# Designing a nanobody against a CoA-binding domain

The target is a CoA-binding domain-containing protein from Pseudomonadota: MTDQTSNKDLTAILTTNRRIALVGASAKPDRPSYGVMKFLLNHGYEVIPVNPTLAGTEIHGRRVVATLAEAAPFDMLDLFRRPTEVLAPVREAIQLGAKTIWMQLGVINEDAAHEAENAGLTVIMNRCPAIEIPRLHISGPTP

The starting nanobody, numbered sequentially rather than by an antibody scheme: QVQLQESGGGLVQAGGSLRLSCAASGNISSNNLMGWYRQAPGKEREFVAAITGSGLAAYADSVKGRFTISRDNAKNTVYLQMNSLKPEDTAVYYCASGYYLYWGQGTQVTVSS

Structure prediction before any mutation:
């Protein structure tokens, strides 16, 4: 699927969404979520890693929480999950008042996207902030 | 520990082409993001192109259509094919890997008019 979100809209999302709940967090350096989390922290985002198995440990100096509810409130849900596994966390993010659902590279789920959009959230699919932020010359979120 | 070594830089006339290579050594996953940045004298380092382990590529607007990034996962090597070069492409080109955790030493590209 081709994401139709404009550069202007991507820039607005990445400058206004400061608090990010990162689902699929990993302590393994070769996993995309590990590197993307460090990238986001380095660009001034507040990233809360979510992983039930790693809860209570730290990734890049941030304490891992077991559930998405423990990360609330947050602006953006950042999903490193299989496409078949994203609907439940999307529904939780809607209930928790998130502004944006961001599905990472290779993560596309039209049903989850429709539910979030119908609830008034912005949805990004099949993109990575570590590519978009440098490409769009974004320094990070505004205070 | 990962080490990155760029090669293929040099002097070229405007309109010409160059191909940069970046070989990575150490424990680099095939799922890592690899890419190219450049820095002209007195300027900040800027994004040029990136490619994922699965082959998805992204480009800065200033190079789109002229530059092509590719990778050979078996060799842990990323390439930047630079066509239709312009004097404003003159810079030191840096390879980056591991979502920018690792950087090479850079290779100079100079485009004369």
């Amino acid at each position: 699927m081709t994401d139709q979100t404009s550069n202007k809209d991507l820039t607005a999302i990445l400058t206004t969404n400061r608090r990010i709940a990162l689902v699929g967090a990993s302590a393994k350096p070769d996993r995309p979520s590990y590197g993307v989390m460090k990238f986001l922290l380095n660009h001034g985002y507040e990233v809360i890693p979510v992983n039930p198995t790693l809860a209570g440990t730290e990734i890049h100096g941030r304490r891992v929480v077991a559930t998405l509810a423990e990360a609330a409130p947050f602006d953006m849900l950042d999903l490193f999950r299989r496409p078949t596994e994203v609907l439940a966390p999307v529904r939780e993010a809607i209930q928790l008042g998130a502004k944006t659902i961001w599905m990472q590279l290779g993560v596309i789920n039209e049903d989850a996207a429709h539910e979030a959009e119908n609830a008034g959230l912005t949805v990004i699919m099949n993109r990575c902030p570590a590519i978009e932020i440098p490409r769009l010359h974004i320094s990070g979120p505004t205070p | 520990q990962v080490q990155l070594q760029e090669s293929g830089g040099g002097l070229v006339q405007a309109g010409g082409s160059l191909r940069l290579s970046c070989a990575a050594s150490g424990n680099i996953s095939s799922n890592n993001l690899m890419g190219w940045y450049r820095q002209a004298p007195g300027k900040e380092r800027e994004f040029v192109a990136a490619i994922t382990g699965s082959g998805l590529a992204a480009y800065a607007d200033s190079v789109k259509g002229r530059f092509t990034i590719s990778r050979d996962n078996a060799k842990n090597t990323v390439y930047l094919q630079m066509n239709s070069l312009k004097p404003e492409d003159t810079a030191v080109y840096y390879c980056a890997s591991g979502y920018y955790l690792y950087w090479g030493q850079g290779t100079q590209v100079t485009v004369s008019s």

All structures and effects on binding described here are computed predictions, not measurements.

## 1. What happens when two bulky side chains shrink together?

With Leu33Gly in CDR1 and Tyr99Leu in CDR3, the variant ranks far lower than the starting design. In the parent, Leu33 rests against the target's Ile131, while Tyr99 lies across target residues Pro32, Gly35, Val36, Cys128 and Ala130. The variant has no reliable predicted pose. Both substitutions remove packing surface, so either could be responsible.

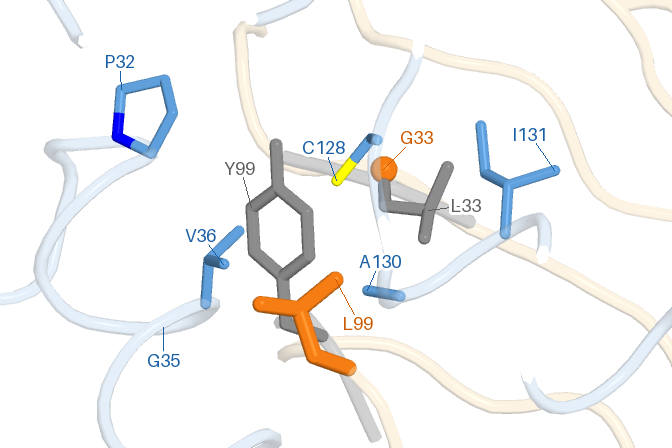
Leu33Gly and Tyr99Leu overlaid on the parent's pose near target Ile131, Pro32 and Val36, with old side chains gray, new ones orange and target residues blue. Dashes in these pictures mark polar contacts in a single prediction; the text counts only contacts that most of the models share.

## 2. Is there room for a ring at position 52?

Thr52Tyr, in CDR2, is expected to make a weaker binder. The parent's threonine only grazes the target's Leu105 and Ile131. A tyrosine could in principle cover more of these hydrophobic residues, but the complex becomes uncertain, perhaps because the ring does not fit.

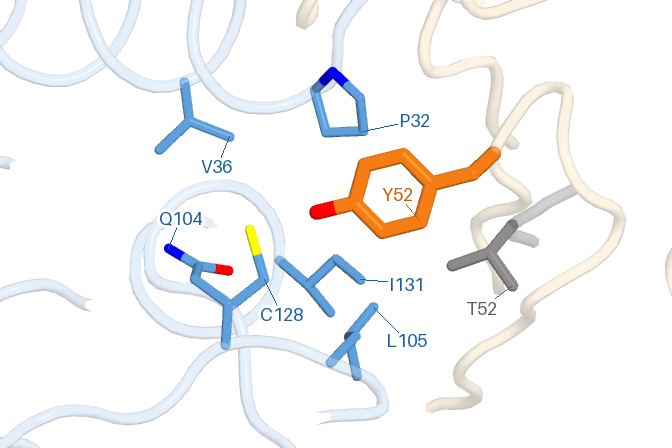
Thr52Tyr with nearby target residues, including Leu105, Cys128 and Ile131.

## 3. Can serine stand in for tyrosine in CDR3?

Tyr99Ser underperforms badly in silico, and no dependable pose emerges. Serine keeps a hydroxyl but lacks the ring that spans the target's surface from Pro32 to Ala130. Since this is the only substitution, the result points to that broad packing as an anchor.

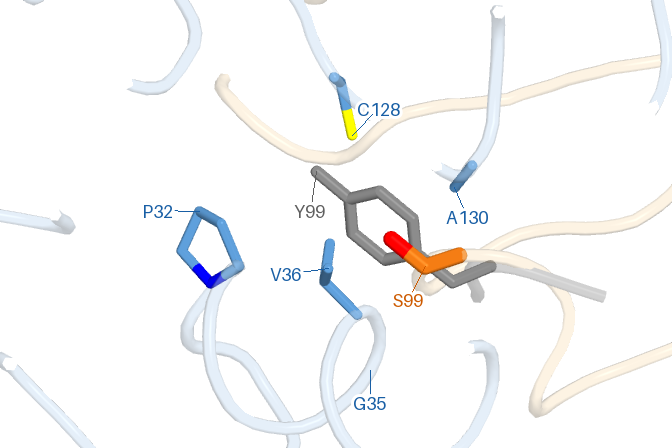
Tyr99Ser beside target Pro32, Gly35, Val36, Cys128 and Ala130.

## 4. What does a long, charged side chain do at position 56?

Leu56Arg is predicted to stabilize the complex greatly, and this variant becomes the parent. The CDR2 leucine merely brushes the target's Leu105, whereas arginine hydrogen bonds to the backbone of target Asn126. Its length and hydrogen-donating tip probably suit this loop, turning a marginal contact into a directional one.

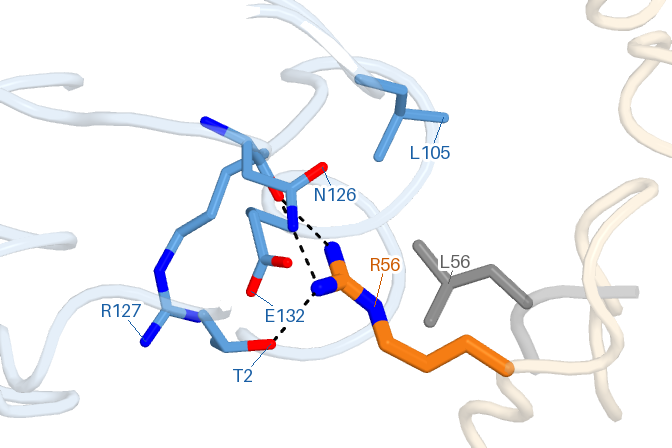
Leu56Arg among target Thr2, Leu105, Asn126, Arg127 and Glu132.

## 5. How do arginines fare in CDR1 and CDR3?

Together, Ser29Arg and Tyr102Arg rank far below the parent. Where Ser29 lightly touches the target's Asp30, Arg29 packs against it and forms a salt bridge, but also approaches the target's positively charged Arg31. Arg102, like the tyrosine it replaces, only skims target Pro29. Charge repulsion may offset the salt bridge, or losing Tyr102 may be the real cost.

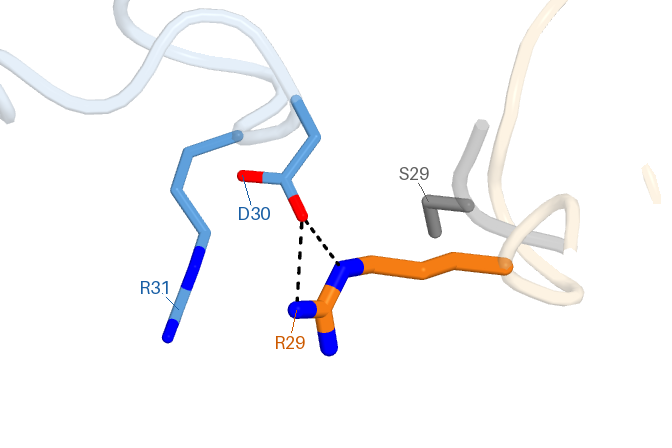
Ser29Arg next to target Asp30 and Arg31.

## 6. Does one methyl group matter at position 52?

Thr52Ser is expected to be a much weaker binder. Serine retains the faint contact with the target's Leu105 but loses the one with Ile131, while the binder's Tyr99 picks up packing on target Ala130. These small changes hardly explain so large a drop. With the tyrosine result, they suggest that the site is particular about size.

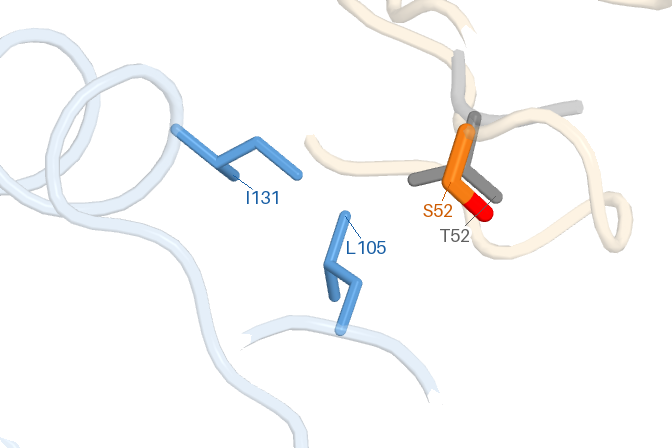
Thr52Ser beside target Leu105 and Ile131.

## 7. Is a shorter hydrogen bond donor enough at position 56?

Arg56Asn is predicted to destabilize the complex severely, leaving no trustworthy pose. Asparagine can donate hydrogen bonds, but it is neutral and much shorter than arginine. It may simply be unable to reach the backbone of the target's Asn126.

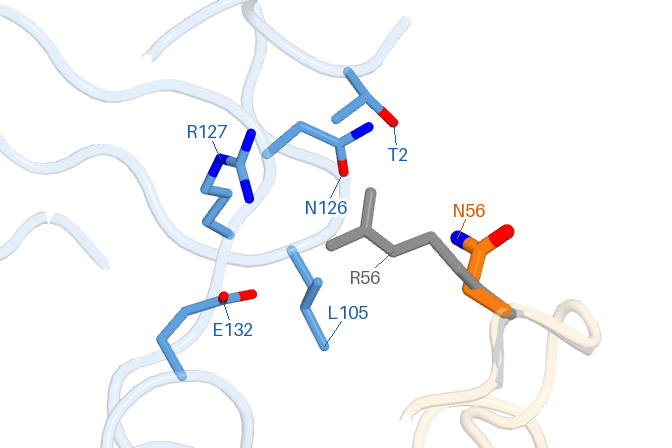
Arg56Asn overlaid on the parent's pose near target Asn126, Arg127 and Glu132.

## 8. What about two conservative changes in CDR2?

The variant carrying Thr52Ser and Arg56Lys falls far down the ranking. Lysine preserves the hydrogen bond to the target's Asn126 backbone, while Ser52 again loses touch with target Ile131. Thr52Ser is already very costly alone, so this says little about whether lysine could replace arginine.

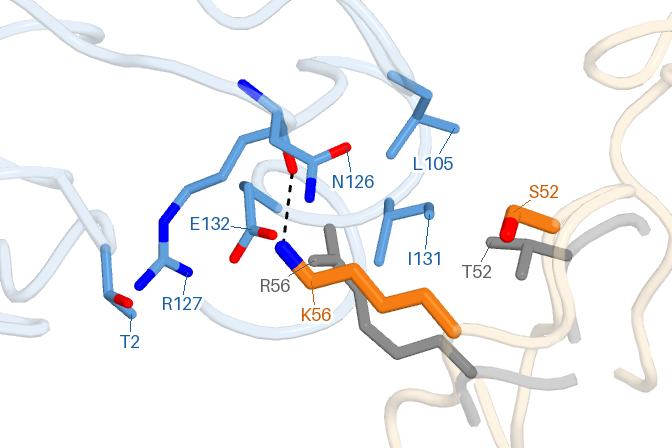
Thr52Ser and Arg56Lys with target residues including Leu105, Asn126 and Ile131.

## 9. How does methionine at 33 pair with threonine at 56?

Leu33Met with Arg56Thr underperforms the parent by a wide margin in silico. Methionine packs against the target's Ile131 as leucine does, but Thr56 makes no lasting contact, so the bond to target Asn126 disappears. The binder's Thr52 and Tyr99 gain packing on target Leu105 and Ala130, respectively. The lost hydrogen bond is the likelier cause, though methionine is not tested alone.

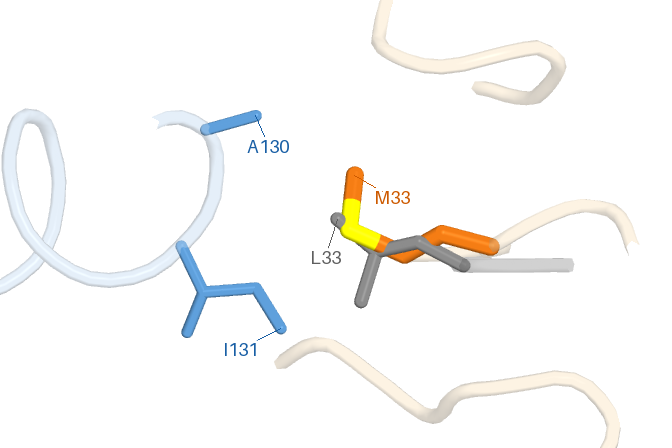
Leu33Met beside target Ala130 and Ile131.

## 10. What does a hydroxyl do at position 58?

Ala58Ser, in CDR2, ranks much lower than the parent. Alanine and serine both sit at the fringe of the target's Ile131 and Arg135, and the only other change is added packing of the binder's Tyr99 on target Ala130. The contacts do not account for the loss.

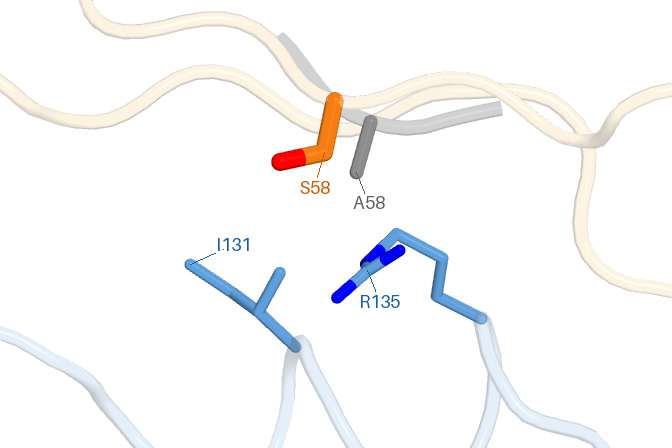
Ala58Ser near target Ile131 and Arg135.

## 11. Does a residue at the edge of the interface count?

Tyr102Leu is predicted to destabilize the complex substantially. The tyrosine only just reaches the target's Pro29, and leucine makes no stable contact. The pose also shifts: the binder's Arg56, Tyr99 and Leu101 lose their contacts with target Asn126, Cys128 and Tyr34, respectively. Tyr102 may therefore help position CDR3, which could also contribute to the result in variant 5.

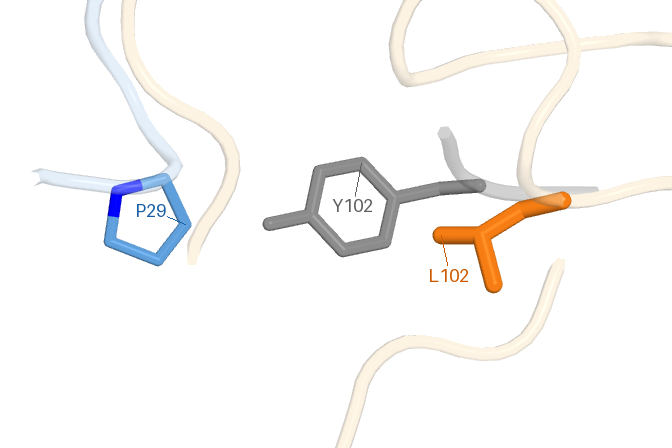
Tyr102Leu beside target Pro29.

## 12. What if positions 58 and 99 both carry small polar residues?

Combining Ala58Ser and Tyr99Thr gives what is expected to be a far weaker binder, with no convincing pose. Threonine seems too small to reproduce tyrosine's packing on the target's Pro32, Gly35, Val36 and Cys128. However, serine at 58 is harmful by itself, so the blame cannot be divided.

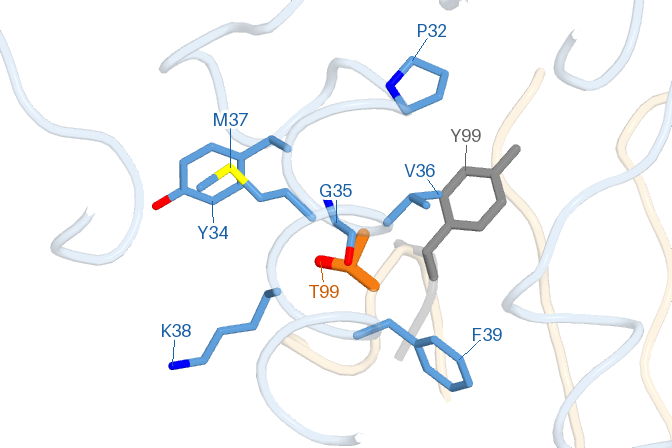
Tyr99Thr overlaid on the parent's pose near target Pro32 and Tyr34 through Phe39.

## 13. How does tryptophan behave at position 52?

Thr52Trp ranks far lower, and its placement on the target is uncertain. As with tyrosine, a large ring replaces a compact side chain lying just beside the target's Leu105 and Ile131. Crowding is a plausible explanation for both results.

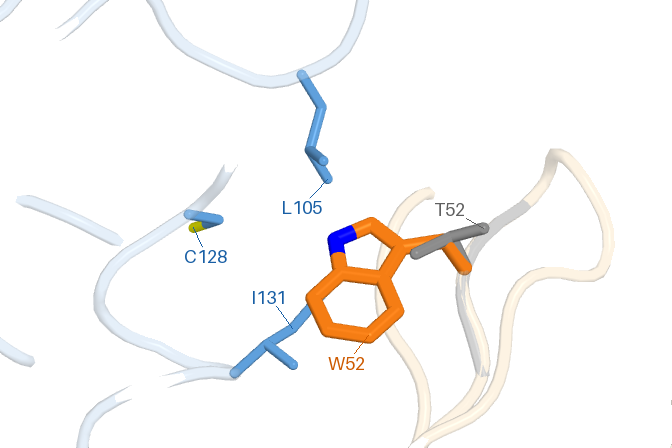
Thr52Trp overlaid on the parent's pose near target Leu105, Cys128 and Ile131.

## 14. What comes of enlarging positions 57 and 100?

Ala57Thr with Tyr100Trp strongly outperforms the parent in silico, and both substitutions are carried forward. Position 57, in CDR2, makes no persistent target contact before or after. In CDR3, Trp100 keeps tyrosine's packing on the target's Phe39 and Ala130 and its hydrogen bond to the Ala130 backbone. The larger ring may cover this hydrophobic patch more fully, but neither substitution is tested separately.

The binder's Thr52 and Tyr99 also gain packing on target Leu105 and Ala130. The same gains appear in variant 9, so they alone are unlikely to explain the improvement.

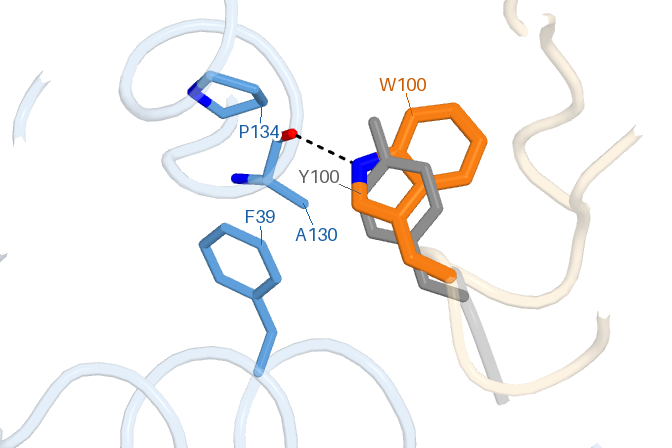
Tyr100Trp beside target Phe39, Ala130 and Pro134.

## 15. Can arginine do the work of the ring at position 99?

Tyr99Arg is expected to be a much weaker binder than the new parent. Arginine still lies against the target's Pro32, Gly35, Val36 and Ala130, but loses Cys128 and brings a charge to a largely nonpolar patch. Together with the leucine, serine and threonine variants, this suggests that the site favors a broad, uncharged ring.

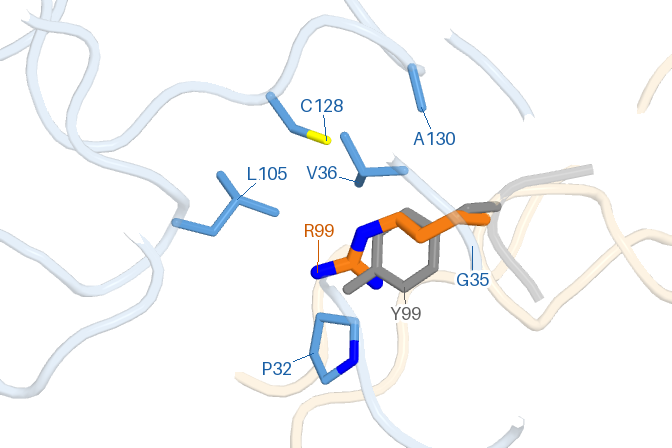
Tyr99Arg among target residues including Pro32, Val36, Cys128 and Ala130.

## 16. What happens with leucine back at 56 and glycine at 58?

Arg56Leu plus Ala58Gly is predicted to destabilize the complex markedly. In this parent, Arg56 hydrogen bonds to both the backbone and side chain of the target's Asn126, despite lying near the like charge of target Arg127. Leucine trades those bonds for packing on target Leu105, and Gly58 loses a slight contact with target Arg135.

The binder's Thr52, Tyr99 and Leu101 also come away from target Leu105, Cys128 and Tyr34. The result agrees with variant 4, although glycine may add its own cost.

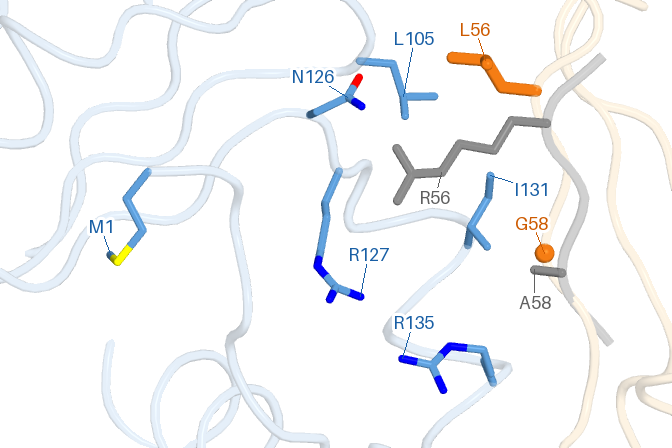
Arg56Leu and Ala58Gly with target residues including Leu105, Asn126, Ile131 and Arg135.

## 17. How do positive charges fare at positions 52 and 101?

Thr52Lys with Leu101Arg ranks far below the parent. Lysine maintains threonine's packing on the target's Leu105. In CDR3, however, Leu101 nestles against target Tyr34, Gly35 and Lys38, whereas arginine only grazes Tyr34. Lost packing and an added positive charge near that target lysine are plausible causes, though Lys52 could contribute too.

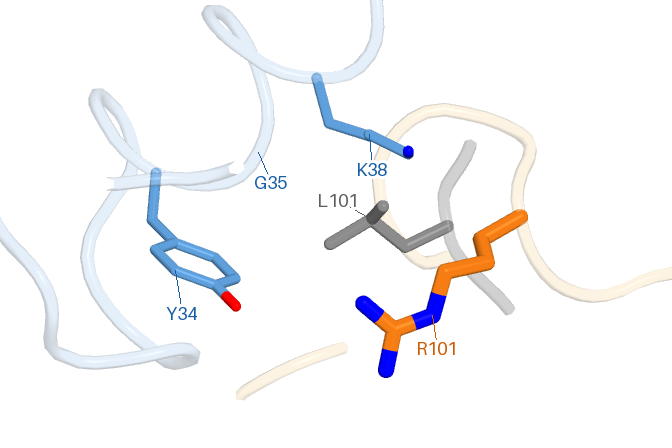
Leu101Arg beside target Tyr34, Gly35 and Lys38.

## What does this target want from a binder?

The best design overall is variant 14, which carries Leu56Arg, Ala57Thr and Tyr100Trp. It ranks far higher than the starting nanobody and has a confidently predicted interface.

Its sequence is: QVQLQESGGGLVQAGGSLRLSCAASGNISSNNLMGWYRQAPGKEREFVAAITGSGRTAYADSVKGRFTISRDNAKNTVYLQMNSLKPEDTAVYYCASGYWLYWGQGTQVTVSS

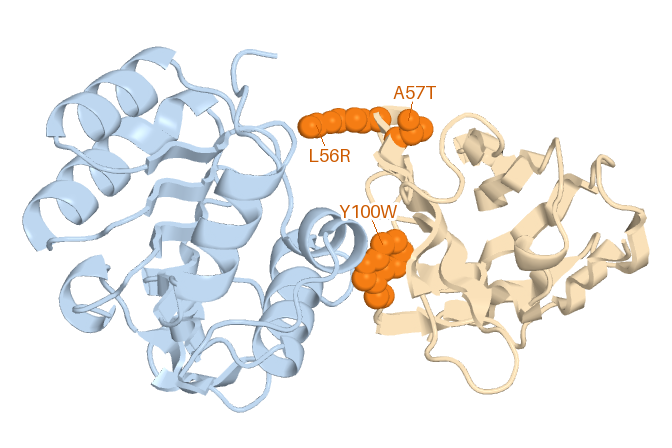
The final complex, with the target pale blue, the binder pale orange and side chains that differ from the start as orange spheres.

The predictions favor a hydrophobic CDR3 lying against the target's helices. That means tyrosine at 99 over target Pro32, Gly35, Val36, Cys128 and Ala130, a large aromatic at 100 against target Phe39 and Ala130, and leucine at 101 against target Tyr34, Gly35 and Lys38. Tryptophan at 100 is supported only in combination with Thr57.

In CDR2, they favor a long hydrogen bond donor at 56 that reaches target Asn126, with arginine the best supported, and a compact threonine at 52 beside target Leu105. Around this core, the binder's Leu33 covers target Ile131 and Ser29 hydrogen bonds to the backbone of target Asp30. Framework residues Tyr37 and Phe47 rest on target Pro134, with Phe47 also meeting target Arg135.

The predictions argue against small or charged residues at 99, short ones at 56, and either rings or serine at 52. Positive charges near the target's Arg31 and Lys38 are suspect, though tested only in paired substitutions. The binder's Ala58 and Tyr102 are best kept as well: they have little contact with the target, yet every variant that changes them ranks far lower.